The target was a SnoaL-like domain-containing protein from Sphingomonas: MTDNYSLLRETADHIALSRLIDSYARAIDRCDLALLRSLYADDAIHDHGAMFCGGPDAFAAFIGNTMHALVSHHFMGNRLLDITGDQATGETYAINSHVIAPGTADARDYIAGGRYLDRFRRTDAGWRITHRTRVIDWSHERPHQPGSTAAGLAIGGKWPDDASYAFLGGTIRA

The starting design was a 72-residue minibinder: MLTKEQKKRQKKMLKKIRKKVKKMAKKAGLDDPQAVALFIIAARVLSRSGNPNLDQVDSIVERAFGIMLSHF

Predicted starting complex, target first:
Amino acid sequence: MTDNYSLLRETADHIALSRLIDSYARAIDRCDLALLRSLYADDAIHDHGAMFCGGPDAFAAFIGNTMHALVSHHFMGNRLLDITGDQATGETYAINSHVIAPGTADARDYIAGGRYLDRFRRTDAGWRITHRTRVIDWSHERPHQPGSTAAGLAIGGKWPDDASYAFLGGTIRA
Amino acid sequence: MLTKEQKKRQKKMLKKIRKKVKKMAKKAGLDDPQAVALFIIAARVLSRSGNPNLDQVDSIVERAFGIMLSHF
């Protein structure tokens, strides 16, 4: 018989880990570097092989120096989490959609389907990523054909200008 | 199959791509492994581009950089 305290703790851990995973999409797509940094433990490794491998401060700086050049939209999907005490592992399916060279004649759509493989640790401040890597399963690339965007809709932006910051009032955190 | 002249042109293209990759890596603060990764992606873009002209070097490298960034 599973004790109710242990079940509630495991349920809360699943929710907290899912918020951490979903917050990555927001942090990357908005270039919200403080949010991005907050997702990682101080000793964490972000490992995209030769494309980037390093600690969370270096990763946040790299994102800040580079990702403003793209329009991006991460869709973080189904996940499998394995929680053991103060440690966890995860596999998260994701579709990362991008416009490369937006607003130019050379603009291209690049869409990468794949998975994030994560290790997590429970800290005094909550769950944090300790290791992240990305596995690519497929990608598509084509010339960007801008759709007819309805006039008057708020257009997605980077931190701090995206409408979500004013609307949500800073209540989203890891 | 590439002719001798086509192989010469591809070699010249790769040399120009390598120079542009070095410039972009410095501008973006990339380390040496990242610059090598960018060059490999640019070489793959080149191989899928048929027979591009030398004036397309900047576009090839910009596209490769965008692809690299799209995996995060």

The site combined a helical wall, carrying target Phe59, Phe62, Thr66 and Met67, with strands carrying His48, Met51, His98 and Tyr110. The binder placed the end of its third helix and its terminal Phe72 among these residues, while its second helix lay against target Ala50 and Met51. All structures and outcomes here were computed by a prediction model, and none was confirmed by experiment. Each trial made several replacements in the template, meaning the best binder so far, and was compared with it.

Trial 1 combined Ala37→Asp, Arg63→Ala, Ile67→Leu and Leu69→Lys. Ala37 had rested on target Ala50, Arg63 had formed a salt bridge with target Glu141, Ile67 had touched target Tyr110, and Leu69 had nestled among target Phe62, Thr66, Met67 and Leu70. The variant scored far below the template, and the model could not place it reliably. Putting charges at two largely nonpolar contacts was a plausible cause, as was losing the salt bridge.

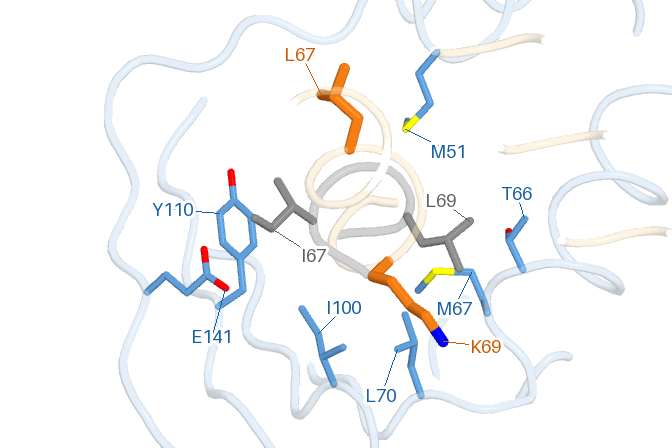
Binder Leu69→Lys and Ile67→Leu, with old side chains gray and new ones orange, beside target Met67, Leu70 and Tyr110 in blue. Only one of the repeated predictions is pictured each time, with dashes for its possible hydrogen bonds; the discussion ignores those that don't recur across predictions.

Trial 2 made Pro33→Lys, Ser49→Asn, Arg63→Tyr and Ser70→Ala. Pro33 had grazed target Ala50, Ser49 had no steady partner, Arg63 had lain by target Arg108 and Glu141, and Ser70 had touched target His98 and Tyr110. The result scored about level with the template, which was kept. Tyr63 hydrogen-bonded to both of the arginine's neighbors, perhaps offsetting the lost salt bridge while relieving repulsion from Arg108. Ala70 retained a backbone hydrogen bond to His98, which needs no side-chain hydroxyl.

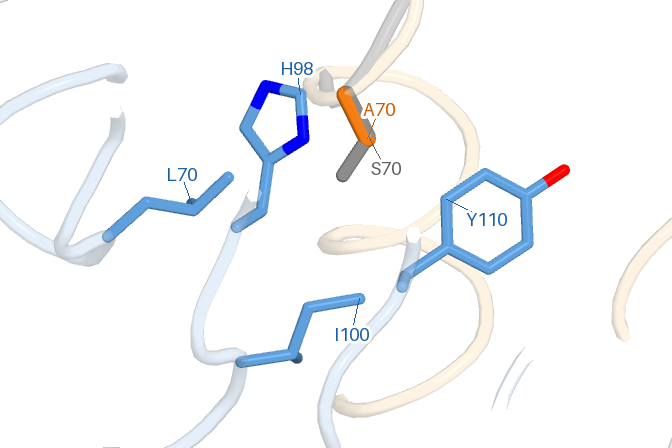
Binder Ser70→Ala beside target His98 and Tyr110.

Trial 3 introduced Ala28→Thr, Gln34→Val, Ile41→Gly and Phe72→Leu. Ala28 and Ile41 had only brushed the target, whereas Gln34 had hydrogen-bonded to the backbone of target Met51. Phe72 had occupied a pocket lined by target His46, His48, Met51, Phe52, Phe59 and Phe62. This was a much poorer predicted binder, with no dependable binding geometry. Leucine may have filled the aromatic pocket less well, and glycine may have loosened the second helix.

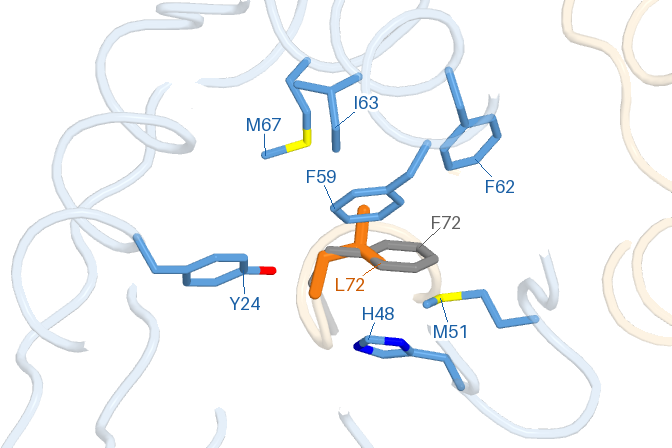
Binder Phe72→Leu among target His48, Phe59 and Phe62.

In trial 4 the replacements were Ile41→Met, Gly66→Leu, His71→Tyr and Phe72→Val. Ile41 had skimmed target Met51, and Gly66 target Leu70 and Ile100. His71, next to the pocket-bound Phe72, had hydrogen-bonded to target Tyr110. The set was computed to be strongly unfavorable, leaving the binder's position uncertain. Valine was probably too short for the pocket, although added bulk at 66 or 71 could also have interfered.

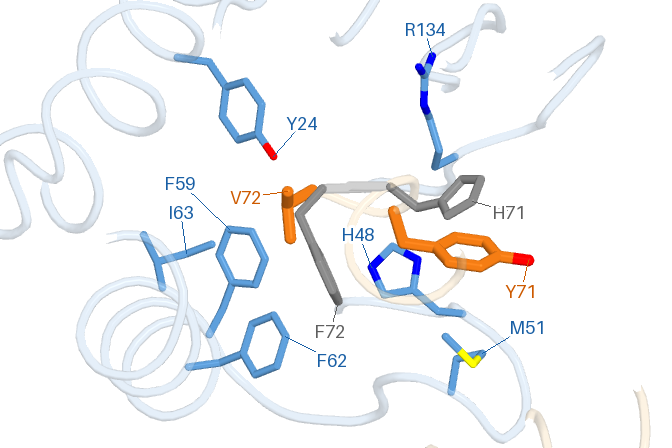
Binder Phe72→Val and His71→Tyr near target His48, Phe62 and Arg134.

Trial 5 paired Gly29→Lys, at a loop position without steady contact, with Ala37→Val, where the second helix met target Ala50. The design was predicted to bind more tightly and became the template. Val37 reached target Met51 as well as Ala50, and Lys29 brushed target Asn65, although Phe72 lost contact with target His46. A slightly larger nonpolar side chain plausibly improved the fit at 37, but neither replacement was tested alone.

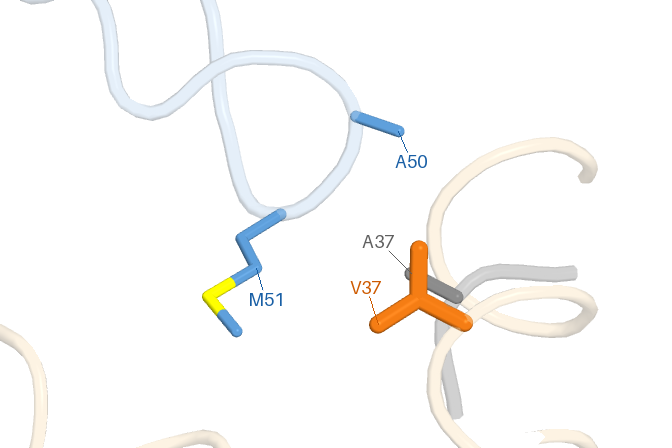
Binder Ala37→Val beside target Ala50 and Met51.

Trial 6 tried Leu30→Ile, Arg63→Tyr and Phe72→Thr. Leu30 and Phe72 had both leaned on target Phe62, and Arg63 had paired with target Glu141. By the model, the variant was far less likely to bind, and no convincing complex emerged. Since Tyr63 had been tolerated in trial 2, suspicion fell mainly on the small, polar threonine replacing an aromatic ring.

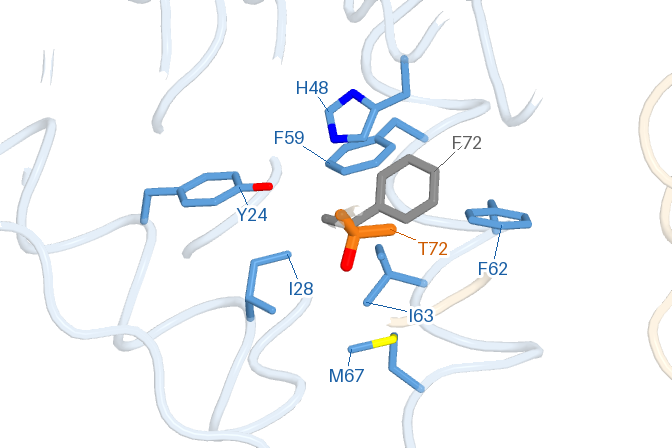
Binder Phe72→Thr among target Tyr24, Phe59 and Phe62.

Trial 7 altered the third helix with Glu62→Trp and Phe65→Val. Glu62 had rested against target Ala101, and Phe65 against target Thr66. The pair scored below the template. Neither new residue kept steady contact, suggesting that valine lacked the reach and that tryptophan found no surface to settle on.

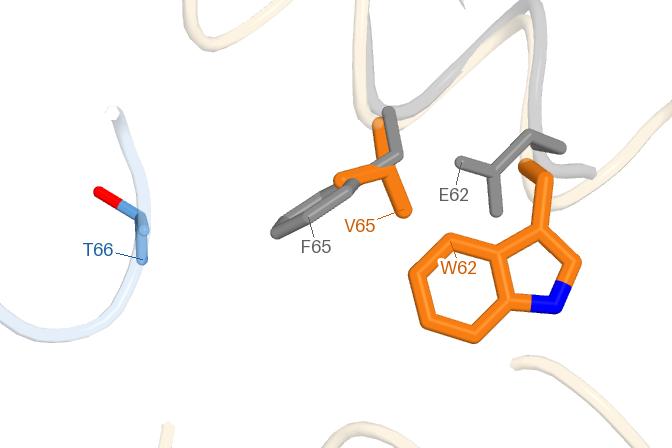
Binder Glu62→Trp and Phe65→Val with target Thr66.

Trial 8 brought together Pro33→Gly, Arg63→Ala and Phe72→Trp. The old residues had, respectively, grazed target Ala50, paired with target Glu141 and filled the pocket. Predicted binding was much weaker, with no trustworthy placement. Tryptophan is aromatic but may have been too large, though the lost salt bridge and a more flexible residue 33 could have contributed.

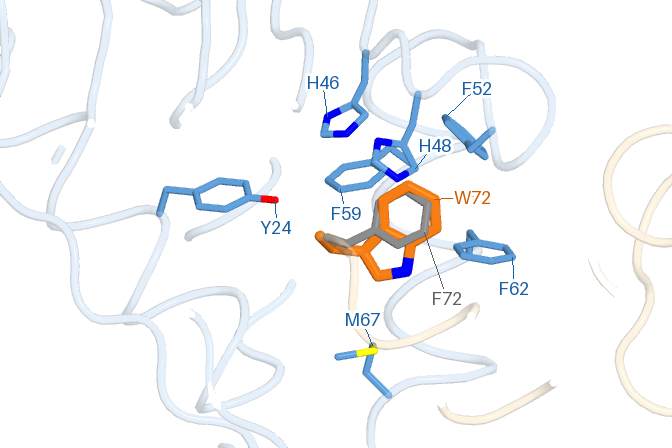
Binder Phe72→Trp among target His46, Phe52 and Phe59.

Trial 9 made Ser59→Asp, Leu69→Met and His71→Phe. Ser59 had hydrogen-bonded to target Asp106, Leu69 had lain along the helical wall, and His71 had bonded to target Tyr110. The combination was computed to be unfavorable. Met69 preserved the wall contacts, but Asp59 faced the like charge of Asp106, and Phe71 lost the bond to Tyr110. Those spoiled polar interactions offered the likeliest explanation.

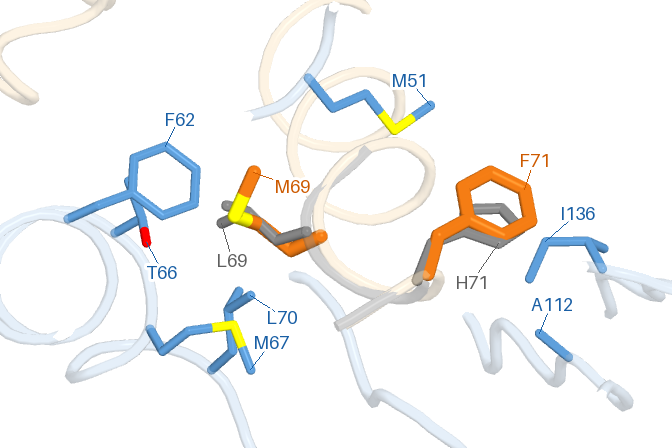
Binder His71→Phe and Leu69→Met near target Met51, Met67 and Ile136.

Trial 10 combined Leu30→Tyr, Pro33→Met, Gln34→His and Phe72→Met. The first three positions had touched target Phe62, Ala50 (lightly) and Met51, and Phe72 had sat in the pocket. The design scored far below the template and could not be positioned with confidence. Flexible methionine may have been a poor substitute for a flat ring, though the other replacements clouded that reading.

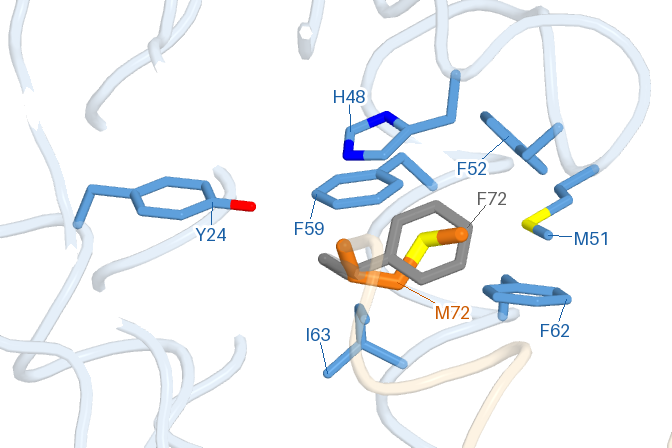
Binder Phe72→Met among target His48, Phe52 and Phe62.

Trial 11 introduced Glu5→Ala, Ala28→His and Pro33→Lys. Glu5 had no regular target partner, Ala28 had brushed target Asn65 and Thr66, and Pro33 had grazed target Ala50. This was a better predicted binder, and all three replacements entered the template. His28, on the first helix, hydrogen-bonded to the backbone of Asn65, and binder Lys29 settled against the same residue. Binder Phe65 gained target Ala69, while Gln34 took over from Leu30 against target Phe62. A closer fit along the helical wall may have explained the gain.

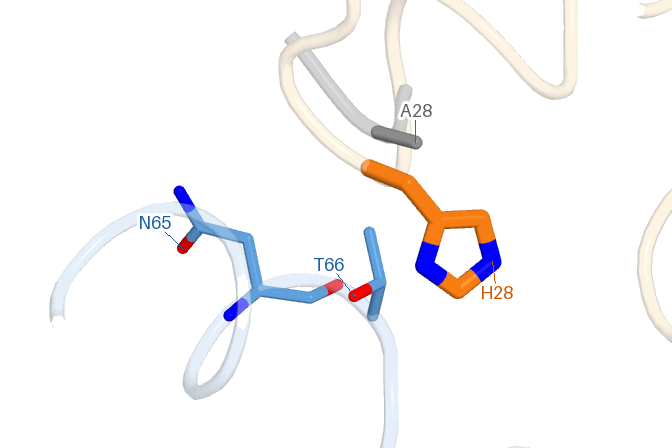
Binder Ala28→His beside target Asn65 and Thr66.

Trial 12 tested Lys20→Glu, Phe39→Leu and Ser70→Ala. Only Ser70 had steadily engaged the target, bonding to target His98 through both backbone and side chain. The variant was predicted to bind more weakly. Ala70 kept just the backbone bond, while binder His71 gained one to target Arg134. Alanine had been tolerated here before, so the contacts did not clearly explain the decline.

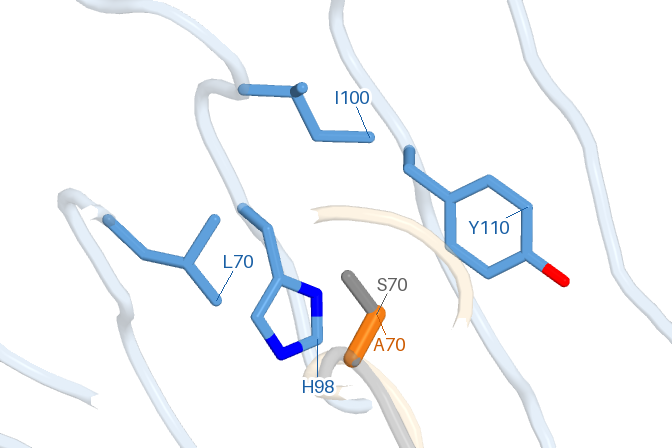
Binder Ser70→Ala near target His98, Ile100 and Tyr110.

In trial 13 the replacements were Lys29→Glu, Gln34→Glu, Leu69→Val and Phe72→Leu. Lys29 had touched target Asn65, and Gln34 target Met51 and Phe62, while Leu69 and Phe72 had met the wall and pocket. The set was computed to be highly unfavorable and gave no reliable complex. Shrinking two nonpolar contacts together probably hurt, and the new negative charges may have added to the cost.

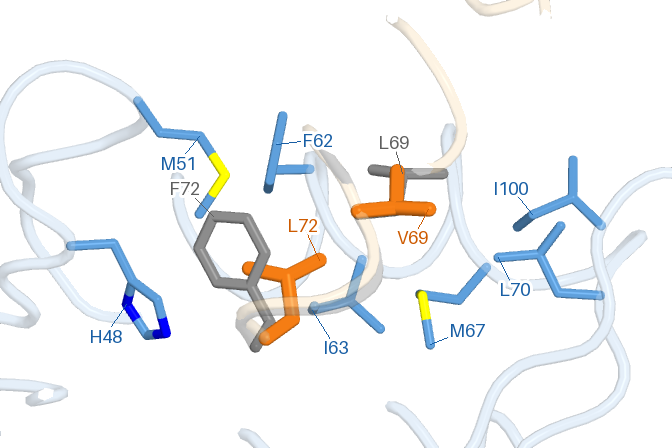
Binder Phe72→Leu and Leu69→Val near target Phe62, Met67 and Leu70.

Trial 14 made Glu62→Val, Leu69→Ile, Ser70→Ala and His71→Gln. Glu62 had touched target Ala101 and Leu69 the wall, while Ser70 and His71 had bonded to target His98 and Tyr110, respectively. The design was more likely to bind, by the model, and became the template. Gln71 kept the Tyr110 bond and engaged target Arg134 through both side chain and backbone. Ile69 held the wall apart from target Phe62, Ala70 kept its backbone bond, Val62 made only glancing contact, and Phe72 regained target His46. Glutamine's flexible amide can both donate and accept hydrogen bonds, a plausible advantage here, although its share was not isolated.

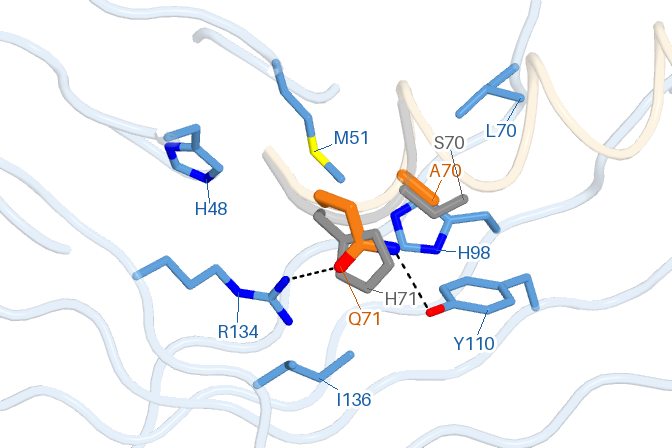
Binder His71→Gln and Ser70→Ala beside target His98, Tyr110 and Arg134.

Trial 15 paired Phe65→Ala with Ala70→Thr. Phe65 had covered target Thr66 and Ala69, and Ala70 had fitted against target His98 and Tyr110. The pair scored far below the template. Ala65 made no lasting contact, Thr70 lost the backbone bond to His98, and binder Gln71 lost its side-chain bonds to target Tyr110 and Arg134. Branched threonine may have displaced the helix end just as removing the ring withdrew its support.

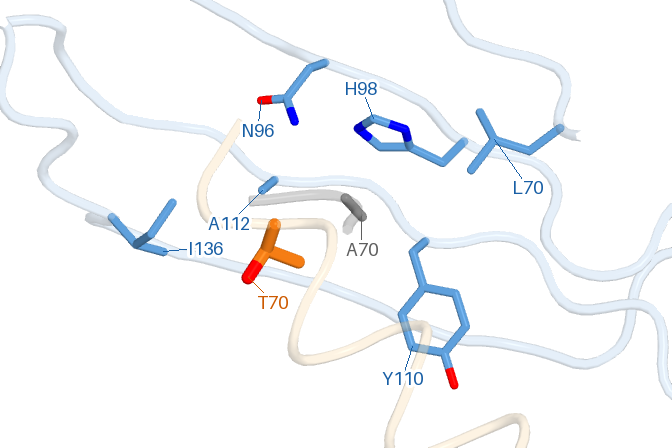
Binder Ala70→Thr near target Asn96, His98 and Tyr110.

Trial 16 tried Phe65→Tyr and Phe72→Glu, changing the ring over target Thr66 and Ala69 and the ring in the pocket. The result was a much poorer predicted binder. Tyr65 retained only Thr66. Glu72 hydrogen-bonded to target His46 and His48, but lost contact with target Phe52 and the backbone bonds to target Tyr24 and His74. The new bonds probably could not repay the cost of burying a charge among nonpolar residues.

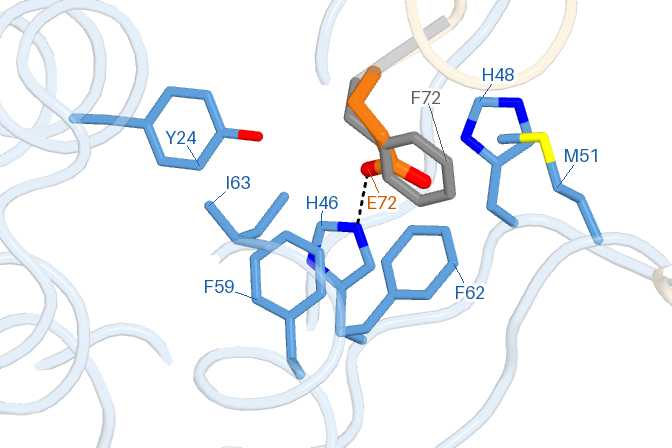
Binder Phe72→Glu among target Tyr24, His46 and His48.

Trial 17 combined Lys29→Arg, Gln34→Arg, Phe65→Val and Gln71→Glu. On the target, their respective partners had included Asn65, Met51, Thr66 and Arg134. The variant was predicted to bind far more weakly. Arg29 kept its contact, Arg34 shifted its hydrogen bond to target Ala50, and Val65 again lacked a steady partner. Glu71 lost the side-chain bond to Arg134 despite its complementary charge. Lost packing at 65 and altered hydrogen bonding may both have mattered.

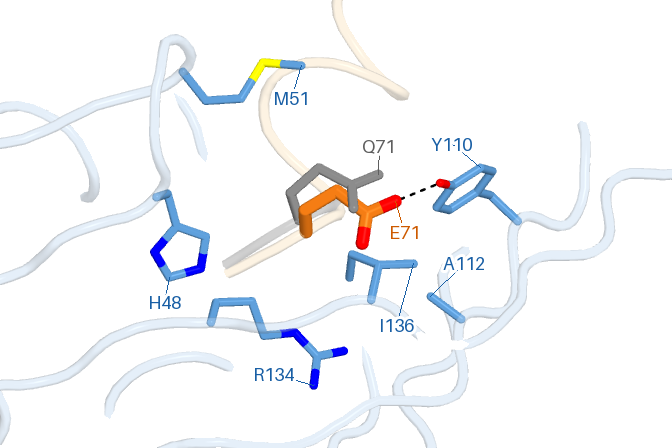
Binder Gln71→Glu near target Tyr110, Arg134 and Ile136.

Trial 18 introduced Gln34→Glu, Phe65→Trp, Met68→Gln and Phe72→Leu. Gln34, Met68 and Phe72 had all touched target Met51, and Phe65 had lain over target Thr66 and Ala69. The design scored far below the template, with its placement unresolved. A smaller pocket residue and more polar surroundings for Met51 were reasonable suspects.

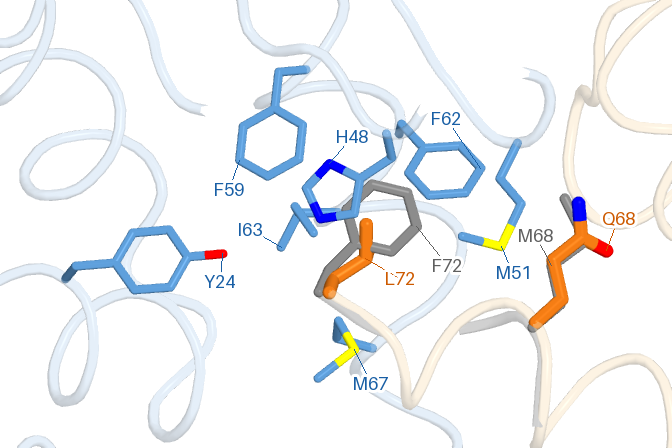
Binder Phe72→Leu and Met68→Gln near target Met51, Phe59 and Phe62.

The best design came from trial 14 and was a far better predicted binder than the start. It carried Glu5→Ala, Ala28→His, Gly29→Lys, Pro33→Lys, Ala37→Val, Glu62→Val, Leu69→Ile, Ser70→Ala and His71→Gln.

Its sequence was: MLTKAQKKRQKKMLKKIRKKVKKMAKKHKLDDKQAVVLFIIAARVLSRSGNPNLDQVDSIVVRAFGIMIAQF

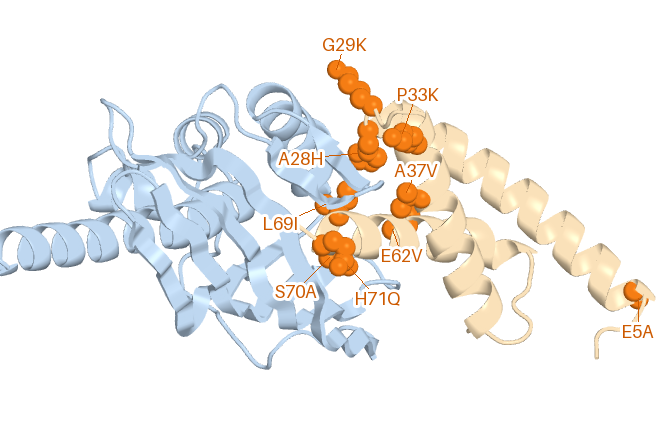
The whole final complex, with the target pale blue, the binder pale orange and side chains that differ from the start as orange spheres.

For this target, the predictions favored a binder anchored by the end of its third helix, with Phe72 in the aromatic pocket and its backbone bonded to target Tyr24, His74 and Tyr116. Every design that replaced this phenylalanine scored far lower, although each carried other replacements too. Nearby, the model preferred a neutral hydrogen-bonding residue such as glutamine at binder position 71, a small alanine or serine at 70, isoleucine or leucine at 69, and phenylalanine at 65.

Around that anchor, the favored design enclosed target Met51 with binder Gln34, Val37 and Met68, and met target Asn65 with binder His28 and Lys29. As far as combined replacements could show, the predictions argued against putting charges on the nonpolar contacts, placing an acid beside target Asp106, shortening binder residue 65 or crowding position 70.